Mutations in a nanobody directed at an actinomycete polyketide cyclase/dehydrase

A tryptophan, set among strands bearing both hydrophobic and charged side chains, marked the binding site. The target was an actinomycete protein of the polyketide cyclase/dehydrase and lipid transport family, possibly a single domain of it, and the binder was a 119-residue nanobody. All structures and binding effects were computed rather than measured.

Target sequence: MPSVDVVDETFLAVPPEVVAAEFAAPASWARWWPDLSVAVDTDRGVQGIRWTVTGALVGSMEVWLEPVLDGTVLHYFLRADPSGPGGRPVPASPRRGAAEARRRQRAAKAVAFACKDRLEAGRAPGEPPPR

Starting nanobody sequence: QVQLVESGGGLVQAGGSLRLSCAASGSIAKSYVMGWYRQAPGKQRELVATILSSGITIYADSVKGRFTISRDNAKNTVYLQMNSLKPEDTAVYYCRHKQFEIGSPSDYWGQGTQVTVSS

Predicted complex (target, then binder):
Amino acid sequence: MPSVDVVDETFLAVPPEVVAAEFAAPASWARWWPDLSVAVDTDRGVQGIRWTVTGALVGSMEVWLEPVLDGTVLHYFLRADPSGPGGRPVPASPRRGAAEARRRQRAAKAVAFACKDRLEAGRAPGEPPPR
Amino acid sequence: QVQLVESGGGLVQAGGSLRLSCAASGSIAKSYVMGWYRQAPGKQRELVATILSSGITIYADSVKGRFTISRDNAKNTVYLQMNSLKPEDTAVYYCRHKQFEIGSPSDYWGQGTQVTVSS
């Protein structure tokens, strides 16, 4: 079992295809996760993306985009261990793993709210569909 | 596998109240979201209410202010308190449990419980 295990859910009042475009942009990944290197493992389009994670952590990161009414629930997952020699996973102690998970939970929520604030600000009632 | 057991449906007069329960059992993932959907005769299944792991709730406009979703994590049970019921609330109500594991999500539905609101 990975020693860092994060789950987060955030509702965004925009369609899933809009959210998917944000998470598909590699420039955003370096900004959001500066101490991680991510590579696409599985691209599910408007349903989400799974990445392989290296860098400060080694493991997997994933988003699932669930359409709910006219919006999206962003389900975020991180399952990883701190990186050790040779880039191999080294499980943290339960106390240190929980502390890292809390830090990553806060970071994941900050990313989700930044996306929410930006994307919802670009949406107004009655706006025509984007071209 | 996850099993869902709904209860609390029945017949009630307009203006009345019902409380639905959905208990989840089996191989419950660490990461899951539960909610309620309903399907009236001749209509498509629609969301009624969802509760996120953070406690945030999302309601359909048609039930906002009348229905309340809540969760008891110790019992893995979600409740739907339905107040000020109207005949248009008549439907089969389904509990949904969606859990997310690395690899793919798993989506479970209850068998449904009938709610009938007489005028």

Residues were numbered sequentially along each chain, without an antibody numbering scheme. In the starting model, the nanobody's CDR1 lay against target D5, V7, H75 and F77. CDR2 met target E9, F11, V68 and V73, while CDR3 covered the tryptophan, W64, and its neighbours. Each trial was built on and compared with the best design so far, termed the incumbent.

Trial 1 introduced K30R in CDR1, and predicted binding moved upward. The lysine had formed a salt bridge with target D5. Arginine preserved it and also packed against target V7, although it came close to the positive charge of target R79. Its longer, flat-ended side chain presumably gained more from the added packing than it lost to repulsion. The variant became the incumbent.

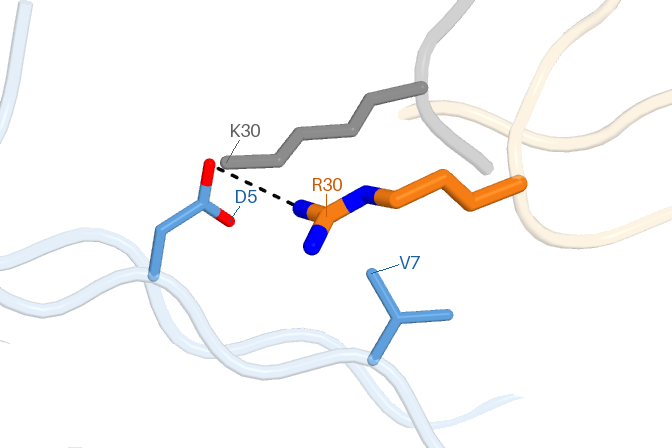
K30R beside target D5 and V7, with the old side chain in gray, the new one in orange and target residues in blue. Dashes in these pictures mark polar contacts in a single prediction; some don't hold up in repeat predictions, and the text doesn't count them.

In trial 2, the variant combining S31L in CDR1 with I58F in CDR2 showed poorer predicted binding. The serine had hydrogen-bonded to target E9 and H75 and rested against E9 and F77, whereas leucine offered only packing, on V7, E9 and H75. Phenylalanine retained the isoleucine's contacts with target F11, V68 and L69 and added V73. Backbone hydrogen bonds from binder Y32 to target E9 and from binder G103 to target E62 also disappeared. The lost polar contacts may have outweighed the new packing, but the mutations could not be judged separately. Neither was kept.

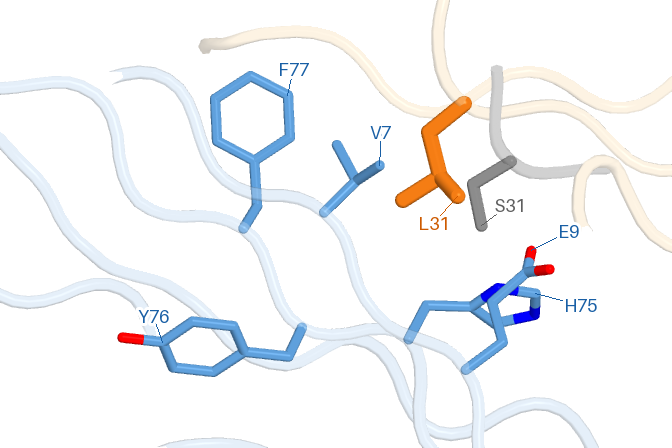
S31L with target V7, E9, H75 and F77.

Bearing Y32L in CDR1, the nanobody of trial 3 was predicted to bind less strongly. The tyrosine's backbone had hydrogen-bonded to target E9, which the leucine only grazed. Binder S54 and G103 also lost their backbone bonds to target E9 and E62, respectively. Since leucine has the same backbone groups, the aromatic side chain had probably helped to hold the loops in position. Y32 was retained.

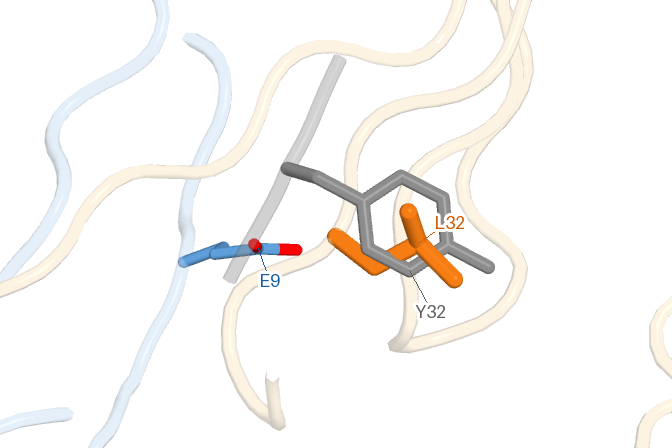
Y32L next to target E9.

For trial 4, which paired R30A with I58D, the predicted direction was steeply downward. The complex could not be modelled with confidence, so no new contacts could be assigned. Alanine could not replace the arginine's salt bridge to target D5, and aspartate put a negative charge where isoleucine had met the hydrophobic F11, V68 and L69. Either could have been responsible, and both were discarded.

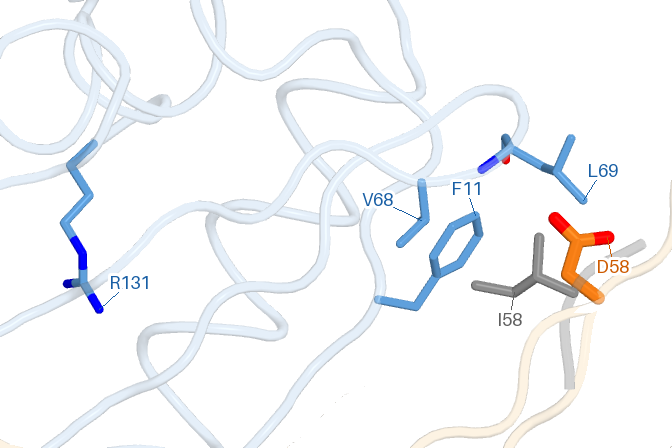
I58D in relation to target F11, V68, L69 and R131.

The S54R variant of trial 5, altered in CDR2, showed weaker binding in the prediction. Arginine kept the serine's backbone hydrogen bond to target E9 and packed against that residue, but formed no salt bridge with it. Meanwhile, the bond between binder G103 and target E62 was lost. The larger side chain may have shifted the nanobody without gaining a charge partner, and the serine stayed.

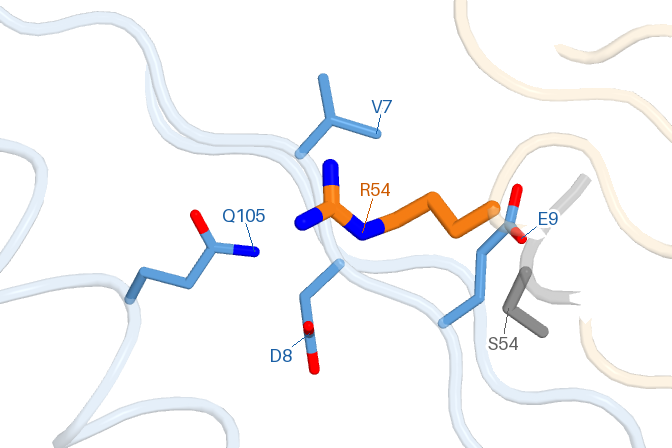
S54R near target V7, D8, E9 and Q105.

With I58H in trial 6, the nanobody was expected to bind much less strongly. Histidine still touched target F11 and V68, but no longer reached L69 as isoleucine had. A rigid, polar ring may have fitted this hydrophobic patch poorly, although so small a change in contacts did not account for the size of the decline. The incumbent stood.

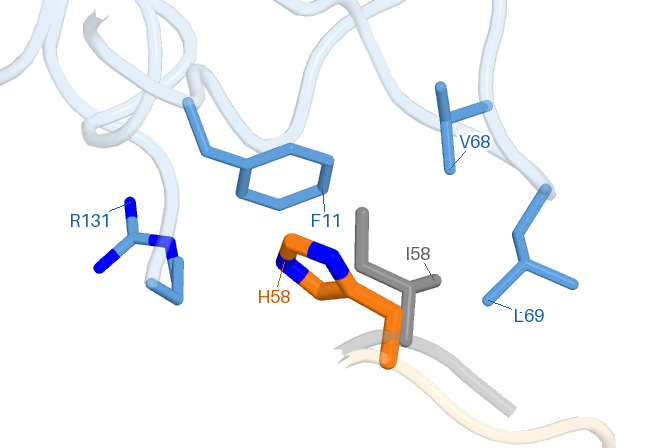
I58H with target F11, V68, L69 and R131.

Trial 7 combined S54E with F100N in CDR3, and predicted binding fell sharply. Glutamate gave up the backbone bond to target E9 and formed a salt bridge with target K109, but also approached the negatively charged D8. The phenylalanine had spanned target W64, E66, H75 and F77, of which the smaller asparagine reached only W64 and F77. Binder S31 moved onto target V7, losing its bond to H75 and its contact with F77. Repulsion and reduced aromatic packing were both plausible causes, and the pair was dropped.

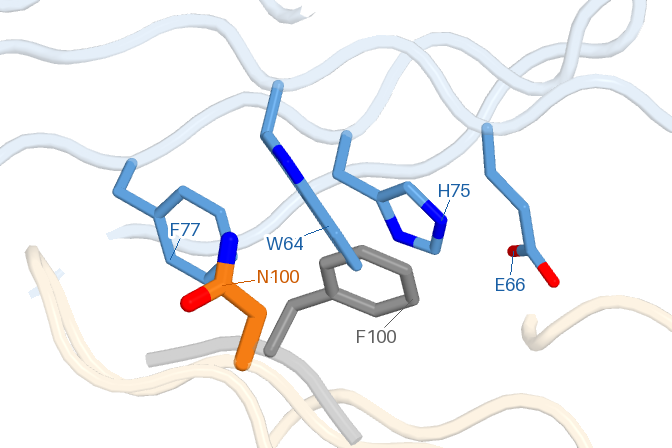
F100N facing target W64, E66, H75 and F77.

In trial 8, the I58Y variant showed far poorer computed binding. Tyrosine preserved the isoleucine's packing on target F11 and L69 but left V68, which binder T50 contacted instead. This modest rearrangement did not explain the large effect. Together with the histidine result, it suggested that rings were hard to accommodate at position 58. The mutation was rejected.

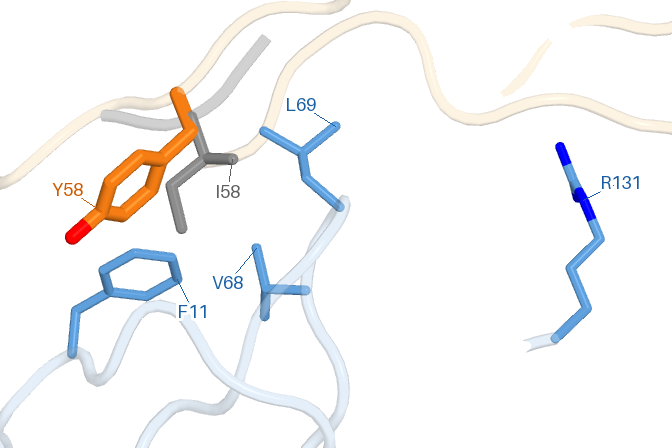
I58Y alongside target F11, V68, L69 and R131.

Carrying S53Q in CDR2 together with F100N, the nanobody of trial 9 was predicted to bind much more weakly. Glutamine kept the backbone bond to target E9 but lost the serine's side-chain bond. Asparagine formed its own hydrogen bond to E9, yet of the phenylalanine's packing partners it retained only F77. Binder S31 lost its bonds to target E9 and H75, along with its packing on F77. Both F100N variants thus disturbed S31, hinting that the phenylalanine supported neighbouring contacts, although F100N was never tested alone. Neither mutation was adopted.

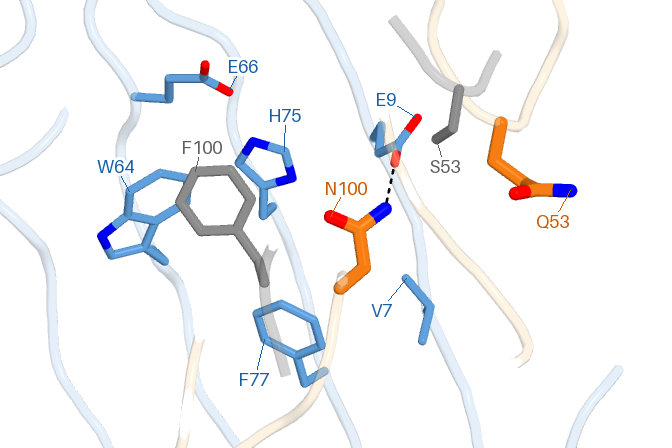
F100N and S53Q with target V7, E9, W64, E66, H75 and F77.

Trial 10 joined I58N with K98Y in CDR3, and the predicted effect on binding was strongly negative. No reliable binding arrangement emerged. The lysine had packed against target E66 and formed a salt bridge that neutral tyrosine could not reproduce, while asparagine offered little hydrophobic surface to target F11, V68 and L69. Their separate effects remained unknown, and the incumbent was unchanged.

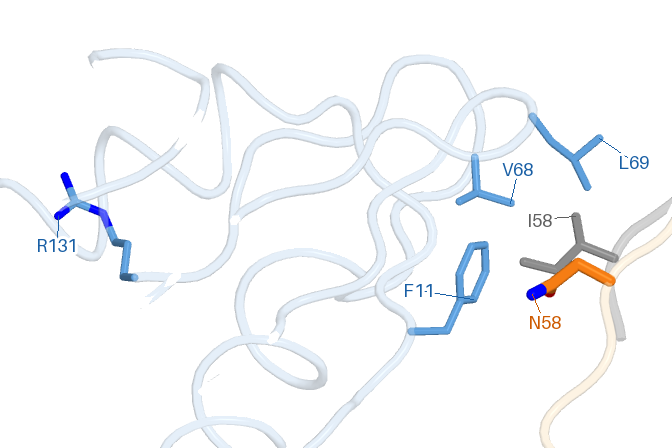
I58N in relation to target F11, V68, L69 and R131.

The variant of trial 11, with I58R and the CDR3 mutation P105I, showed far better predicted binding. Arginine packed on target F11 alone, giving up V68 and L69, while binder T50 took up contact with V68. Isoleucine at 105 lay against target W64, as proline had. It may have covered the tryptophan better or freed the CDR3 backbone, and arginine's flexible chain may have suited F11, but the contacts did not explain the gain. They did indicate that position 58 need not cover the entire hydrophobic patch. Neither mutation could be credited alone, and both passed into the new incumbent.

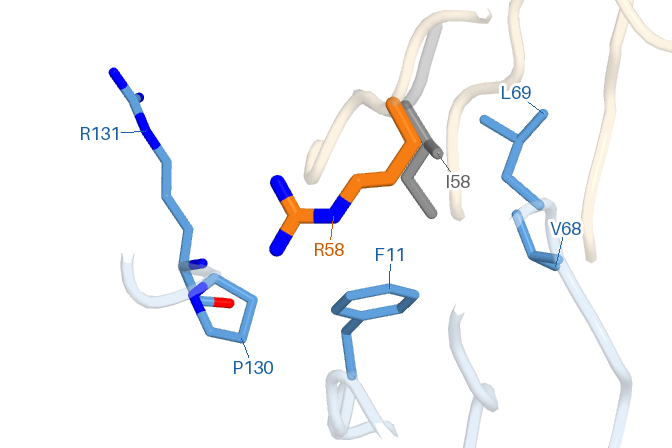
I58R with target F11, V68, L69, P130 and R131.

Bearing S31Q, the nanobody of trial 12 bound with roughly unchanged strength in the model. Glutamine lost the serine's hydrogen bond to target E9, but kept the bond to H75 and the contact with F77, and added packing on V7 and H75. These changes appeared to cancel, so a longer, neutral, polar side chain seemed tolerable. The incumbent kept its serine.

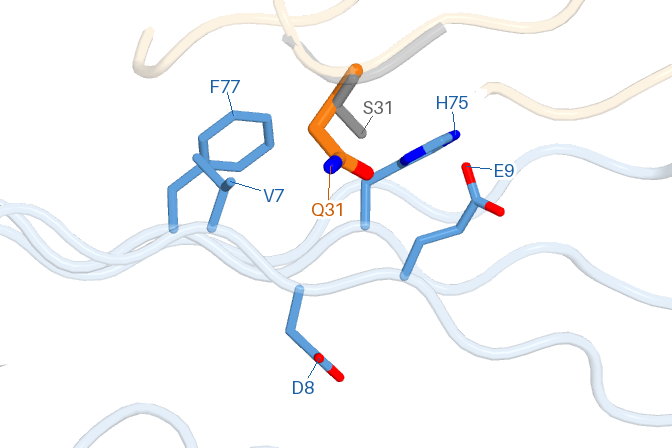
S31Q among target V7, D8, E9, H75 and F77.

Trial 13 placed L52D in CDR2, and predicted binding went down. Leucine had packed against target E9 and V73. Aspartate lost both contacts and brought a negative charge close to E9, a likely source of repulsion. A new contact between binder R58 and target V68 apparently did not compensate, and L52 was retained.

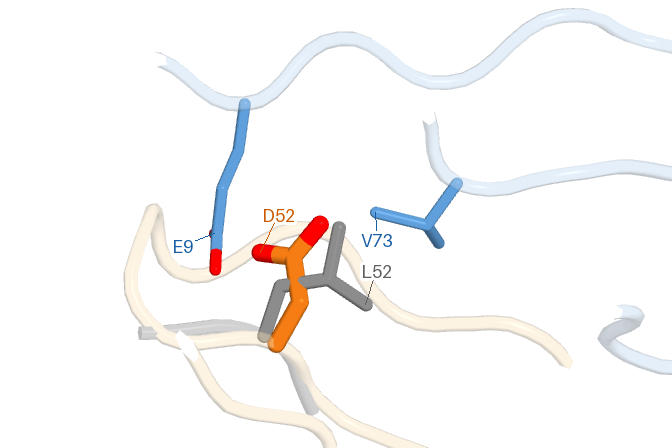
L52D beside target E9 and V73.

In trial 14, the CDR3 variant E101Q showed essentially unchanged predicted binding. Glutamine preserved the glutamate's backbone hydrogen bond to target W64 but lost its salt bridge with target R79. That charge pair seemed to contribute little, as is common where water competes for both partners. The mutation was not carried forward.

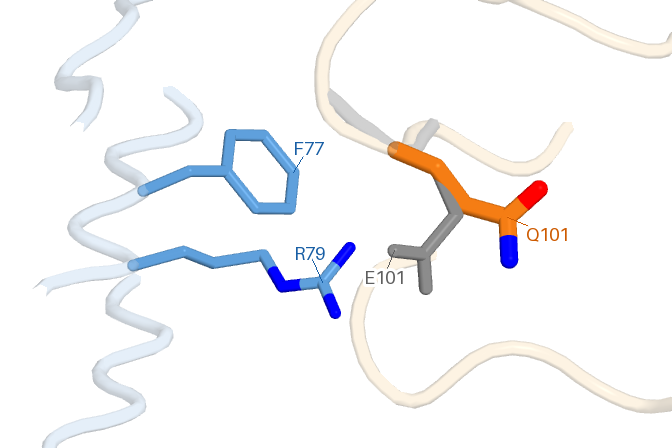
E101Q near target F77 and R79.

With Y59Q in CDR2, the nanobody of trial 15 was expected to bind about as strongly as the incumbent. Tyrosine and glutamine each only brushed target L69, so this peripheral position presumably had little to gain or lose. The tyrosine remained.

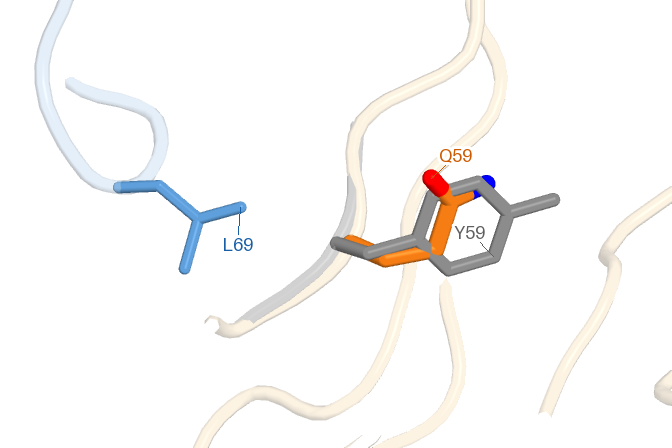
Y59Q next to target L69.

For S31Y in trial 16, the computed trend in binding was sharply downward. Tyrosine packed only on target V7, abandoning the serine's bonds to E9 and H75 and its contact with F77. Binder R30 and T50 also lost their packing on target V7 and V68, respectively. The ring was probably too bulky for a space that had accepted flexible glutamine, and it was rejected.

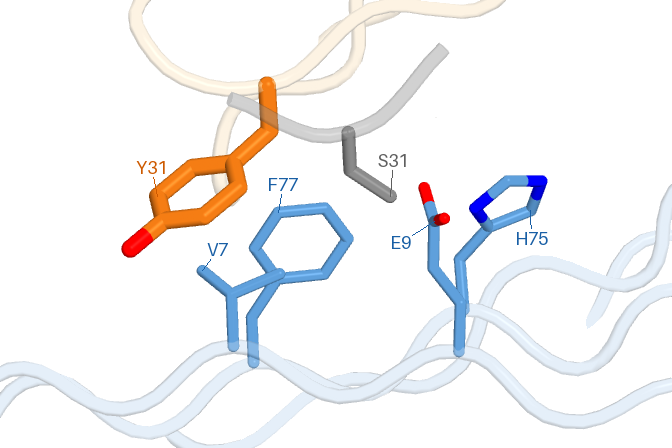
S31Y with target V7, E9, H75 and F77.

The variant of trial 17, combining S31E with I102Q in CDR3, showed much poorer predicted binding. Glutamate kept the hydrogen bond to target H75 and packed on E9, H75 and F77, but replaced the serine's bond to E9 with a close approach of like charges. At 102, glutamine retained the isoleucine's packing on target F77 and R79, exchanged packing on S60 for a hydrogen bond, and reached E62. Binder R58 also touched target V68. Because the similarly shaped S31Q had been tolerated, repulsion from E9 was a plausible cause, though a cost from I102Q could not be excluded. Both were discarded.

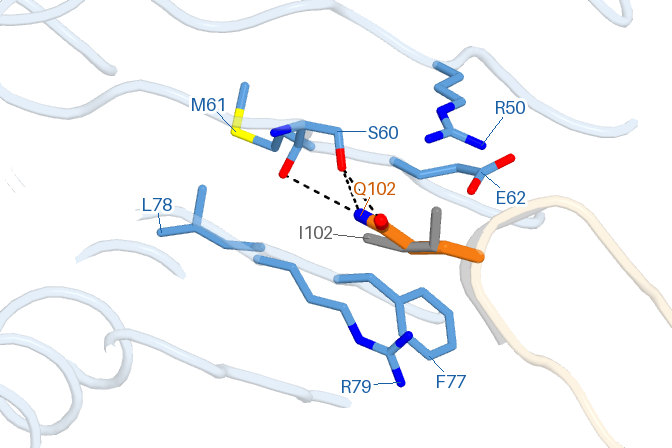
I102Q with target R50, S60, E62, F77 and R79.

The best design overall came from trial 11 and carried K30R, I58R and P105I. Its interface was modelled with confidence, and its predicted binding far exceeded that of the starting nanobody.

Final nanobody sequence: QVQLVESGGGLVQAGGSLRLSCAASGSIARSYVMGWYRQAPGKQRELVATILSSGITRYADSVKGRFTISRDNAKNTVYLQMNSLKPEDTAVYYCRHKQFEIGSISDYWGQGTQVTVSS

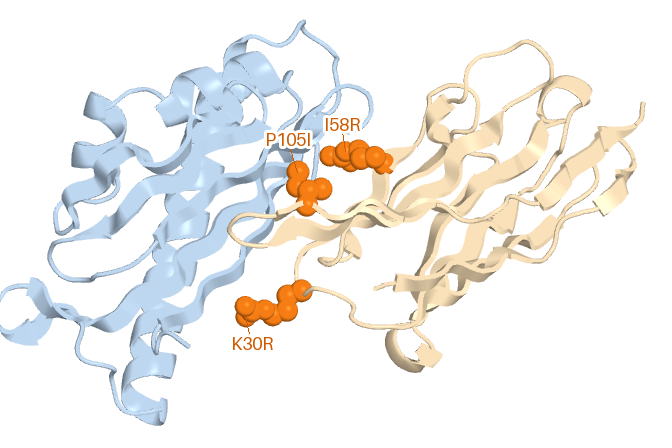
The final complex, with the target in pale blue, the nanobody in pale orange and the side chains that differ from the start as orange spheres.

The predictions favored a binder that surrounded target E9 with neutral hydrogen-bonding groups, supplied by S31, S53, S54 and the backbone of Y32, with hydrophobic L52 alongside. Position 31 appeared to need an uncharged polar side chain able to bond to target H75. The favored design covered target W64 and F77 with aromatic F100 and aliphatic I102 and I105, and met target D5 and E66 with positive R30 and K98, although the evidence for positions 98, 100, 102 and 105 came only from paired mutations. Against target F11, arginine at 58 was favored in combination with I105. Positions 59 and 101 tolerated glutamine. The predictions argued against acidic side chains near target D8 and E9, a bulky ring at 31, arginine at 54, leucine in place of Y32, and histidine or tyrosine at 58.